The target was the antibiotic biosynthesis monooxygenase of Paenibacillus terrigena.

Target sequence: MIVVTNTIQIRKGHGESIAERFQNPKGVHHMPGFISMELWLTQNLEECDEIKVNTTWENREAFDGWVKSDSFKQSHGDRNKAQAERSENTADGSEEGPIILGNKISMHTVLFTVDAEPVKA

Starting nanobody, numbered sequentially along the chain: QVQLVESGGGSVQAGGSLRLSCAASGVVSRIKEMGWFRQAPGKQREFVAAIGVRDGVTYYADSVKGRFTITRDNAKNTMYLQMDSLKPEDTAVYYCNALVRETKYRLRQYWGQGTQVTVSS

The two are predicted to dock like this:
């Protein structure tokens, strides 16, 4: 069982707007070997906003299958368009520039899990 | 939460048609998407089709596009899969699926028990 984390750095003030694009899954939940997805909004940042998109898979092959799928291409096509979007100066003098500043992918092997309660019988 | 009951499976000759039904009960007002998956013996379960409850947007696997049609009767909380031009490769157990918003922070998938579809040469 693996977790893949995509950490996305976002121009300050735009984190929640970008996060709404991930709140409903767009086909990742259809993929074989998909277990779960969580979207995290990072707290207490000063320089930028940040979200983390976590997907949990039965194995690496399941994740690789998603990366090759049309579902993945469609989702990342929309992200690529969002990545090209730019904020412009406003009447208040806000700086212009890209809204999505970058991302980093990390992969994690789940070694074990402890649940607070028994899983449903 | 949500219970799903499938019907309409059976045997048919190649080129024939079948219509699957899936009736949802329980907390149906929180269903966001309904869909069909299938599993042939010795193969992974694969996505077939899905429909968004509010927006009515449909998604199809490439292998069924143009032959299968997913629809939903909102008043009856029932989803249908019209399967036309059936091929032996469509032989599988077909599972109803529902994506349900359980809380502000949680979407969960629910599954039916499956119905057998057999397509003879």
């Amino acid at each position: 069982m693996i977790v893949v984390t995509n950490t996305i750095q976002i121009r300050k003030g735009h984190g929640e707007s970008i996060a709404e694009r991930f709140q409903n899954p767009k086909g990742v939940h259809h993929m074989p070997g998909f277990i779960s997805m969580e979207l995290w909004l990072t707290q207490n940042l000063e320089e930028c906003d940040e979200i983390k998109v976590n997907t949990t898979w039965e194995n690496r092959e399941a994740f690789d299958g998603w990366v090759k799928s049309d579902s993945f291409k469609q989702s990342h096509g929309d992200r690529n368009k969002a990545q090209a979007e730019r904020s412009e100066n406003t009447a208040d003098g806000s700086e212009e520039g890209p809204i999505i500043l970058g991302n980093k992918i990390s992969m994690h092997t789940v070694l074990f899990t402890v649940d607070a309660e028994p899983v449903k019988a | 939460q949500v219970q799903l009951v499938e019907s309409g499976g059976g045997s048919v000759q190649a080129g024939g048609s079948l219509r699957l039904s899936c009736a949802a009960s329980g907390v149906v007002s929180r269903i966001k998407e309904m869909g069909w998956f299938r599993q042939a013996p010795g193969k992974q379960r694969e996505f077939v089709a899905a429909i968004g409850v509010r927006d009515g947007v449909t998604y199809y696997a490439d292998s069924v596009k143009g032959r299968f049609t997913i629809t939903r009767d909102n008043a009856k909380n029932t989803m249908y899969l019209q399967m036309d031009s059936l091929k032996p490769e469509d032989t599988a157990v077909y599972y109803c699926n529902a994506l349900v918003r359980e809380t502000k922070y949680r979407l969960r998938q629910y599954w039916g028990q499956g119905t057998q579809v057999t397509v003879s040469s």

Nothing was tested at the bench, so every structure and effect on binding is a model's prediction.

## Design 1: positions 33 and 108

Editing the binder from E to Y at position 33 and R to P at position 108 was predicted to hurt binding badly. E33, in CDR1, had hydrogen-bonded to the target's H29 and H30, while R108, in CDR3, had made no lasting contact. The variant could not be placed reliably on the target. A bulky ring may have been a poor substitute for a carboxylate beside histidines, or proline may have distorted CDR3. The starting design remained the parent sequence.

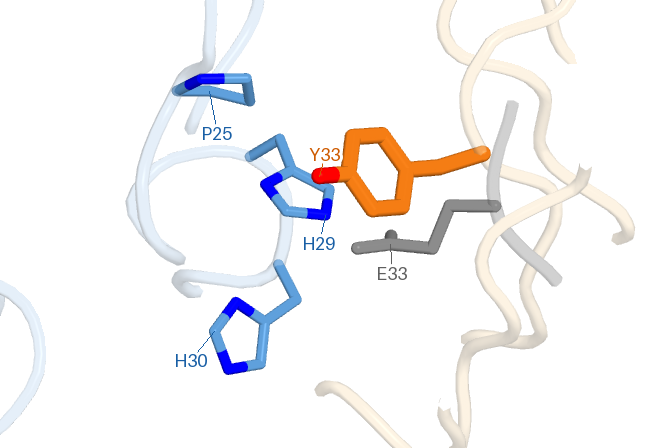
E to Y at position 33 near target P25, H29 and H30, with the old side chain gray, the new one orange and target residues blue. Here and below, any dashes link polar atoms that lie close in one sampled model; the text follows the consensus of the predictions, so the two can differ.

## Design 2: positions 108 and 109

With R to E at position 108 and Q to L at position 109, the binder was expected to bind more tightly. Q109 had only grazed the target's H29 and F34. L109 packed against F34, a natural partner for a nonpolar side chain, and formed a backbone hydrogen bond with target I35, while E108 settled against target S36.

The pose shifted. Binder Y105 gained a backbone bond to target L39, R101 bonded to the backbone of target Q23, and framework Q44 met target P32. Binder L99 left target P25, and an unfavorable approach between binder D62 and target D70 disappeared. CDR3 seemed to have paired with the target's strand, and this design became the parent sequence.

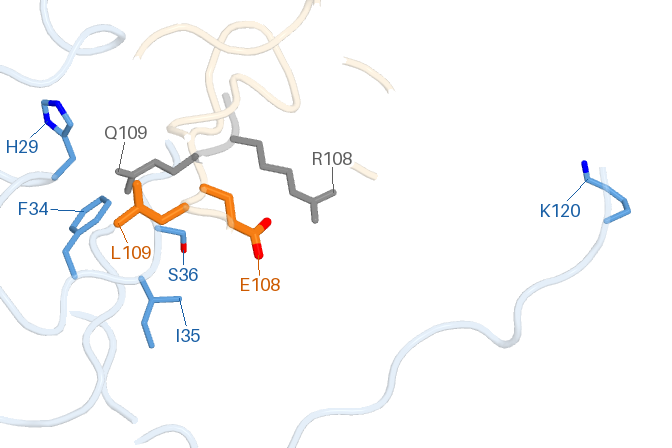
R to E at position 108 and Q to L at position 109, with target H29, F34, I35 and S36.

## Design 3: positions 32 and 105

When edited from K to H at position 32 and Y to Q at position 105, the binder was predicted to bind less strongly. K32, in CDR1, had merely brushed target N24, whereas Y105 had rested against target A19, Q23 and L39. No dependable pose emerged. Losing the broad aromatic surface was the likelier cause, although the edits were not separated. Neither was kept.

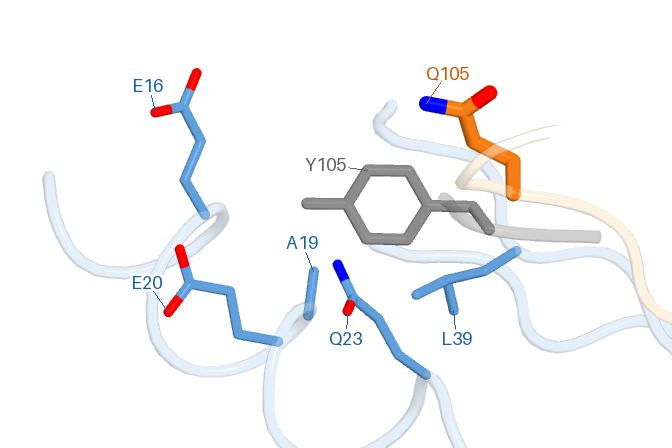
Y to Q at position 105, with target E16, A19, E20, Q23 and L39.

## Design 4: positions 32 and 101

The pairing of K to P at position 32 and R to L at position 101 seemed, in the model, to hurt binding. R101, in CDR3, had lain against target Q23 and hydrogen-bonded to its backbone and to N24. Neither L101 nor P32 held a steady contact. Leucine's side chain cannot donate hydrogen bonds, which probably mattered at this polar patch, though proline may also have disturbed CDR1. The parent sequence was unchanged.

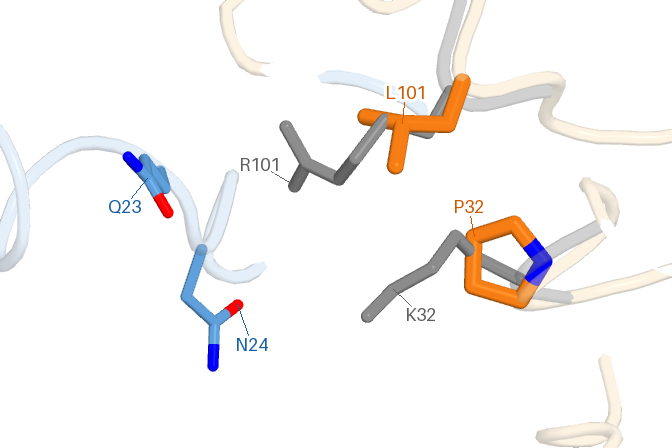
K to P at position 32 and R to L at position 101, with target Q23 and N24.

## Design 5: positions 106 and 109

With R to I at position 106 and L to M at position 109, the binder was expected to bind less tightly. R106 had packed against target E38 and formed a salt bridge with it, while uncharged I106 found no stable partner. In a shifted pose, M109 lay against target H29 instead of F34 and I35. Binder Y105 lost target L39 and Q44 lost target P32, although L99 regained target P25. The missing salt bridge may have let CDR3 slip from the strand. Both edits were dropped.

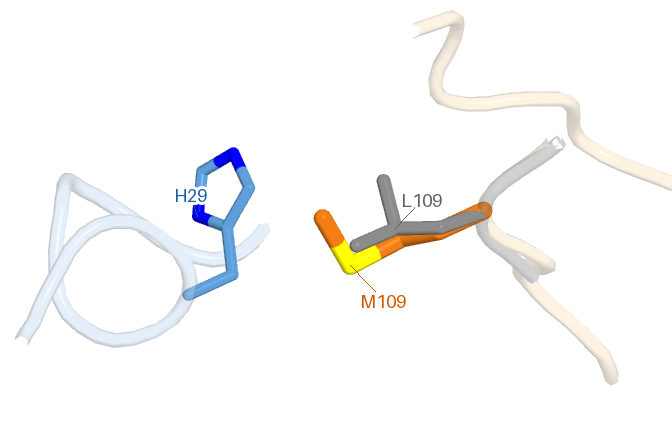
L to M at position 109 near target H29, with the old binder laid onto the new pose.

## Design 6: positions 106 and 109

Edited from R to S at position 106 and L to Q at position 109, the binder was predicted to bind far less strongly. The edits removed both the charge that had paired with target E38 and the nonpolar side chain that had covered F34, and the model found no convincing pose. Serine is short and neutral, and glutamine is polar, so either could have been responsible. Design 2 remained the parent sequence.

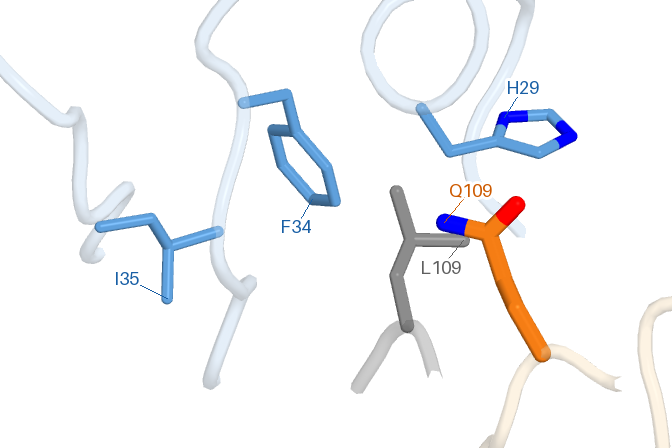
L to Q at position 109, with target H29, F34 and I35.

## Design 7: positions 104 and 106

Combining K to R at position 104 with R to S at position 106 was predicted to do great harm to binding. In CDR3 of the parent sequence, K104 had formed a salt bridge with target E20, and R106 with target E38. The variant had no reliable placement. Since position 104 kept its positive charge, suspicion fell mainly on position 106, without clearing the other edit. Neither was carried forward.

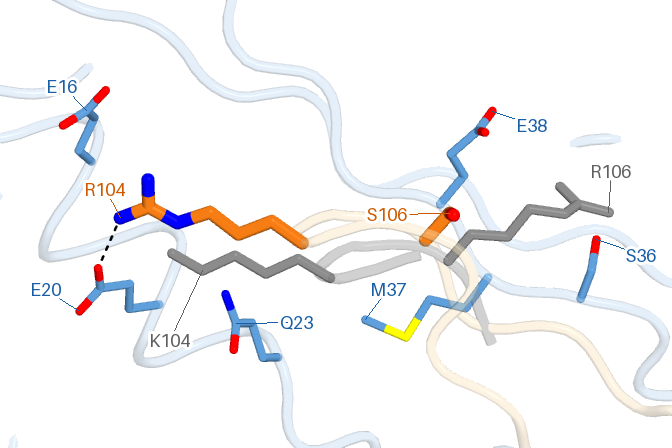
K to R at position 104 and R to S at position 106, with target residues including E20 and E38.

## Design 8: positions 33 and 105

With E to F at position 33 and Y to L at position 105, the binder was expected to bind much less tightly. E33 had packed against and hydrogen-bonded to target H29 and H30, and Y105 had covered target A19, Q23 and L39. The new pose was too uncertain to interpret. Phenylalanine could not offer the carboxylate's hydrogen bonds, and leucine had less surface than tyrosine, so both edits were plausible liabilities. The parent sequence stayed the same.

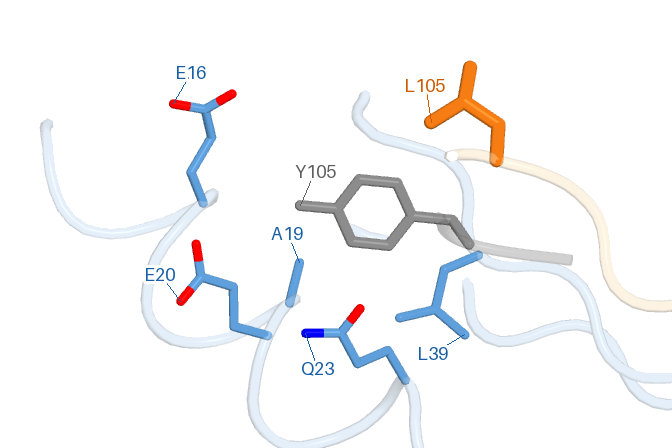
Y to L at position 105, with the variant laid onto the earlier pose beside target E16, A19, E20, Q23 and L39.

## Design 9: positions 107 and 109

After editing from L to I at position 107 and L to M at position 109, the binder was predicted to bind more strongly. L107, in CDR3, had packed against target P25 and bonded backbone to backbone with M37. I107 preserved both interactions and also packed against M37. M109 retained leucine's contacts with target F34 and I35.

Isoleucine branches near the backbone and favors extended strands, which may have suited this segment. The new contact pointed to position 107, but methionine could have contributed, and its behavior here suggested that it had not by itself caused the slip in design 5. This design became the parent sequence.

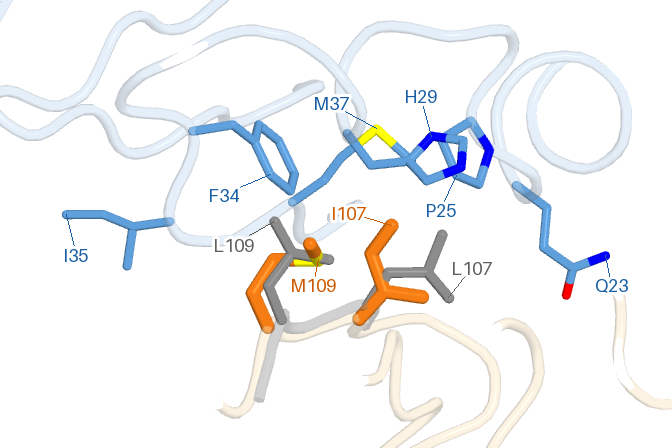
L to I at position 107 and L to M at position 109, with target P25, F34, I35 and M37.

## Design 10: positions 99 and 108

The edits L to V at position 99 and E to K at position 108 seemed roughly neutral for predicted binding. V99, in CDR3, still touched target H29, as leucine had, and binder M109 now reached H29 too. K108 rested on target S36 just as E108 had. Tolerance of a charge reversal suggested that this contact depended little on charge. Design 9 remained the parent sequence.

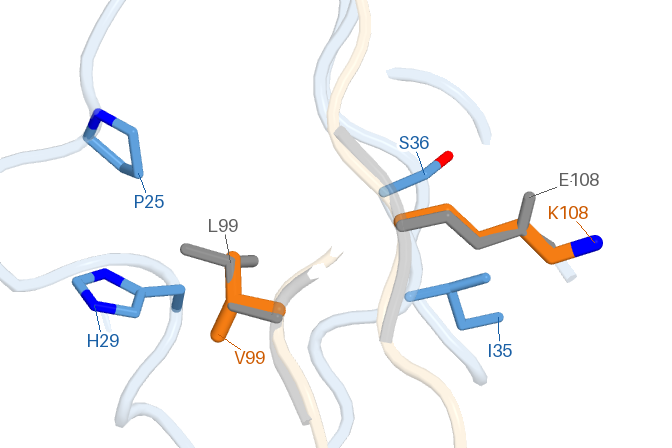
L to V at position 99 and E to K at position 108, with target P25, H29, I35 and S36.

## Design 11: positions 106 and 107

With R to S at position 106 and I to L at position 107, the binder was expected to bind far less tightly. S106 lost arginine's hold on target E38, and L107 kept target P25 but lost its packing and backbone bond with M37. As the pose moved, binder E108 left target S36 and M109 lost its backbone bond to I35. Leucine at position 107 had supported strand pairing in design 2, so the lost arginine was the more probable cause. Both edits were discarded.

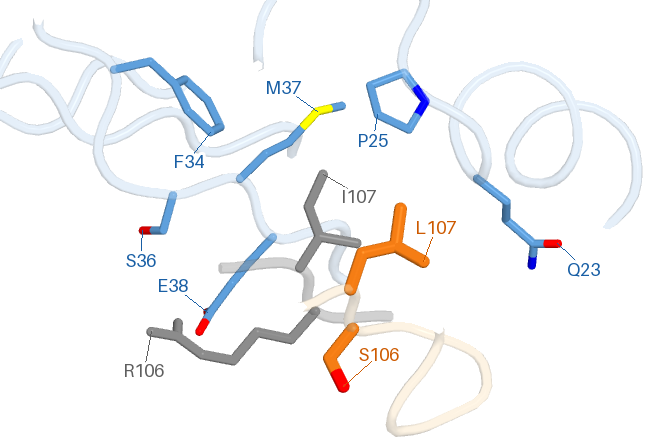
R to S at position 106 and I to L at position 107, with target P25, S36, M37 and E38.

## Design 12: positions 107 and 109

Edited from I to L at position 107 and M to Q at position 109, the binder was predicted to bind much less strongly. I107 had engaged target P25 and M37, and M109 had engaged F34 and I35, but the variant gave no trustworthy pose. It differed from design 2 only in having glutamine rather than leucine at position 109, which supported the value of a nonpolar side chain beside target F34. The parent sequence was retained.

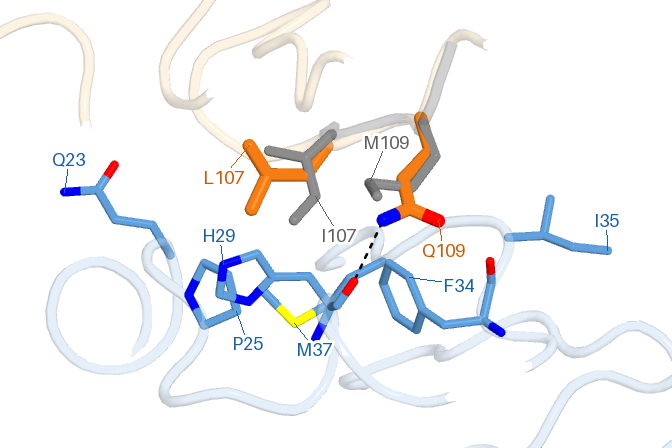
I to L at position 107 and M to Q at position 109, with target P25, F34, I35 and M37.

## Design 13: positions 106 and 109

Together, R to S at position 106 and M to N at position 109 were predicted to weaken binding severely. The side chains that had paired with target E38 and packed against F34 were both replaced, and the model could not settle on a pose. As in design 6, neutral polar residues appeared to be poor substitutes, though their separate effects were unknown. Neither edit was kept.

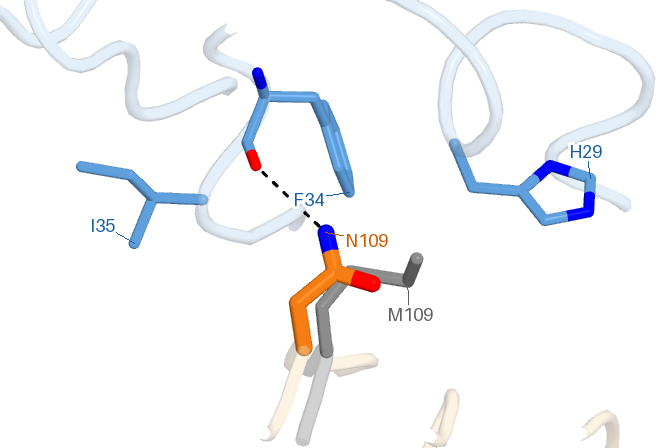
M to N at position 109, with target H29, F34 and I35.

## Design 14: positions 59 and 105

With Y to H at position 59 and Y to W at position 105, the binder was expected to bind more tightly. H59, in CDR2, packed against target H30 as tyrosine had. In the parent sequence, Y105 had engaged only target L39. W105 kept that packing and backbone bond and spread across E16, A19, E20 and Q23 of the target's helix. The larger ring probably fitted the surface between helix and strand more fully, although a contribution from H59 could not be excluded. This design became the parent sequence.

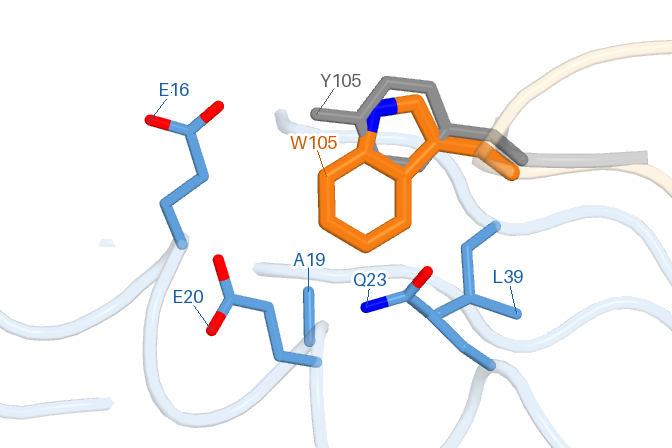
Y to W at position 105, with target E16, A19, E20, Q23 and L39.

## Design 15: positions 105 and 106

When edited from W to P at position 105 and R to K at position 106, the binder was predicted to bind far less strongly. P105 lost tryptophan's contacts with the target's helix and L39, and K106 did not hold E38 despite its charge. In the altered pose, binder H59 left target H30, I107 lost target P25 and its backbone bond to M37, and M109 picked up target H29. Proline lacks both an aromatic ring and a backbone NH, so it may have broken the strand pairing, leaving lysine's own effect unclear. Both edits were dropped.

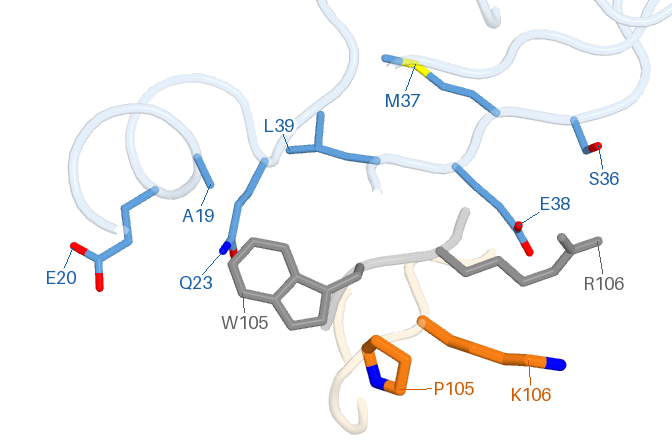
W to P at position 105 and R to K at position 106, with target A19, E20, Q23, E38 and L39.

## What the predictions favored

Design 14 was the best overall, carrying H59, W105, I107, E108 and M109 as its changes from the start. It was predicted to bind far better than the starting nanobody, with moderate confidence in the modelled interface.

Final sequence: QVQLVESGGGSVQAGGSLRLSCAASGVVSRIKEMGWFRQAPGKQREFVAAIGVRDGVTHYADSVKGRFTITRDNAKNTMYLQMDSLKPEDTAVYYCNALVRETKWRIEMYWGQGTQVTVSS

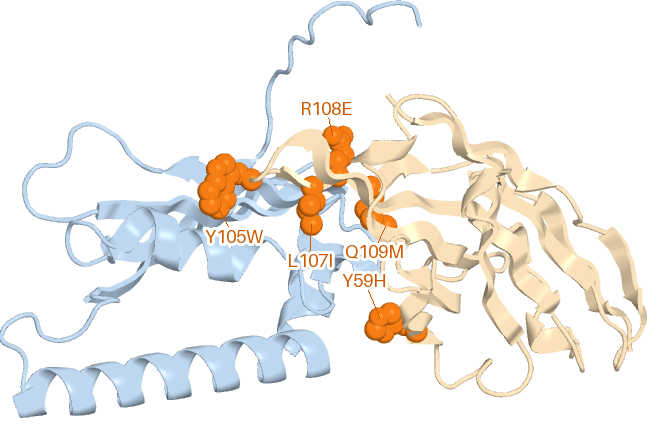
The whole final complex, with the target pale blue, the binder pale orange and side chains that differ from the start as orange spheres.

The predictions favored a CDR3 paired with the target's strand through backbone bonds from binder positions 105, 107 and 109 to target L39, M37 and I35. Along it they favored a large aromatic residue at 105, arginine at 106 opposite target E38, isoleucine at 107 against target P25 and M37, and methionine or leucine at 109 against target F34. Positions 99 and 108 appeared more permissive.

Around this core, the favored binder kept E33 bonded to target H29 and H30, with F37, F47, A50 and H59 packed around H30. It also kept R101 bonded to target Q23 and N24, and a positive charge at 104 facing target E20.

Because edits came in pairs, individual effects remained inferences. On that basis, the predictions argued against aromatic residues at 33, a nonpolar residue at 101, smaller side chains at 105, loss of arginine at 106, polar amides at 109, and proline within the pairing segment.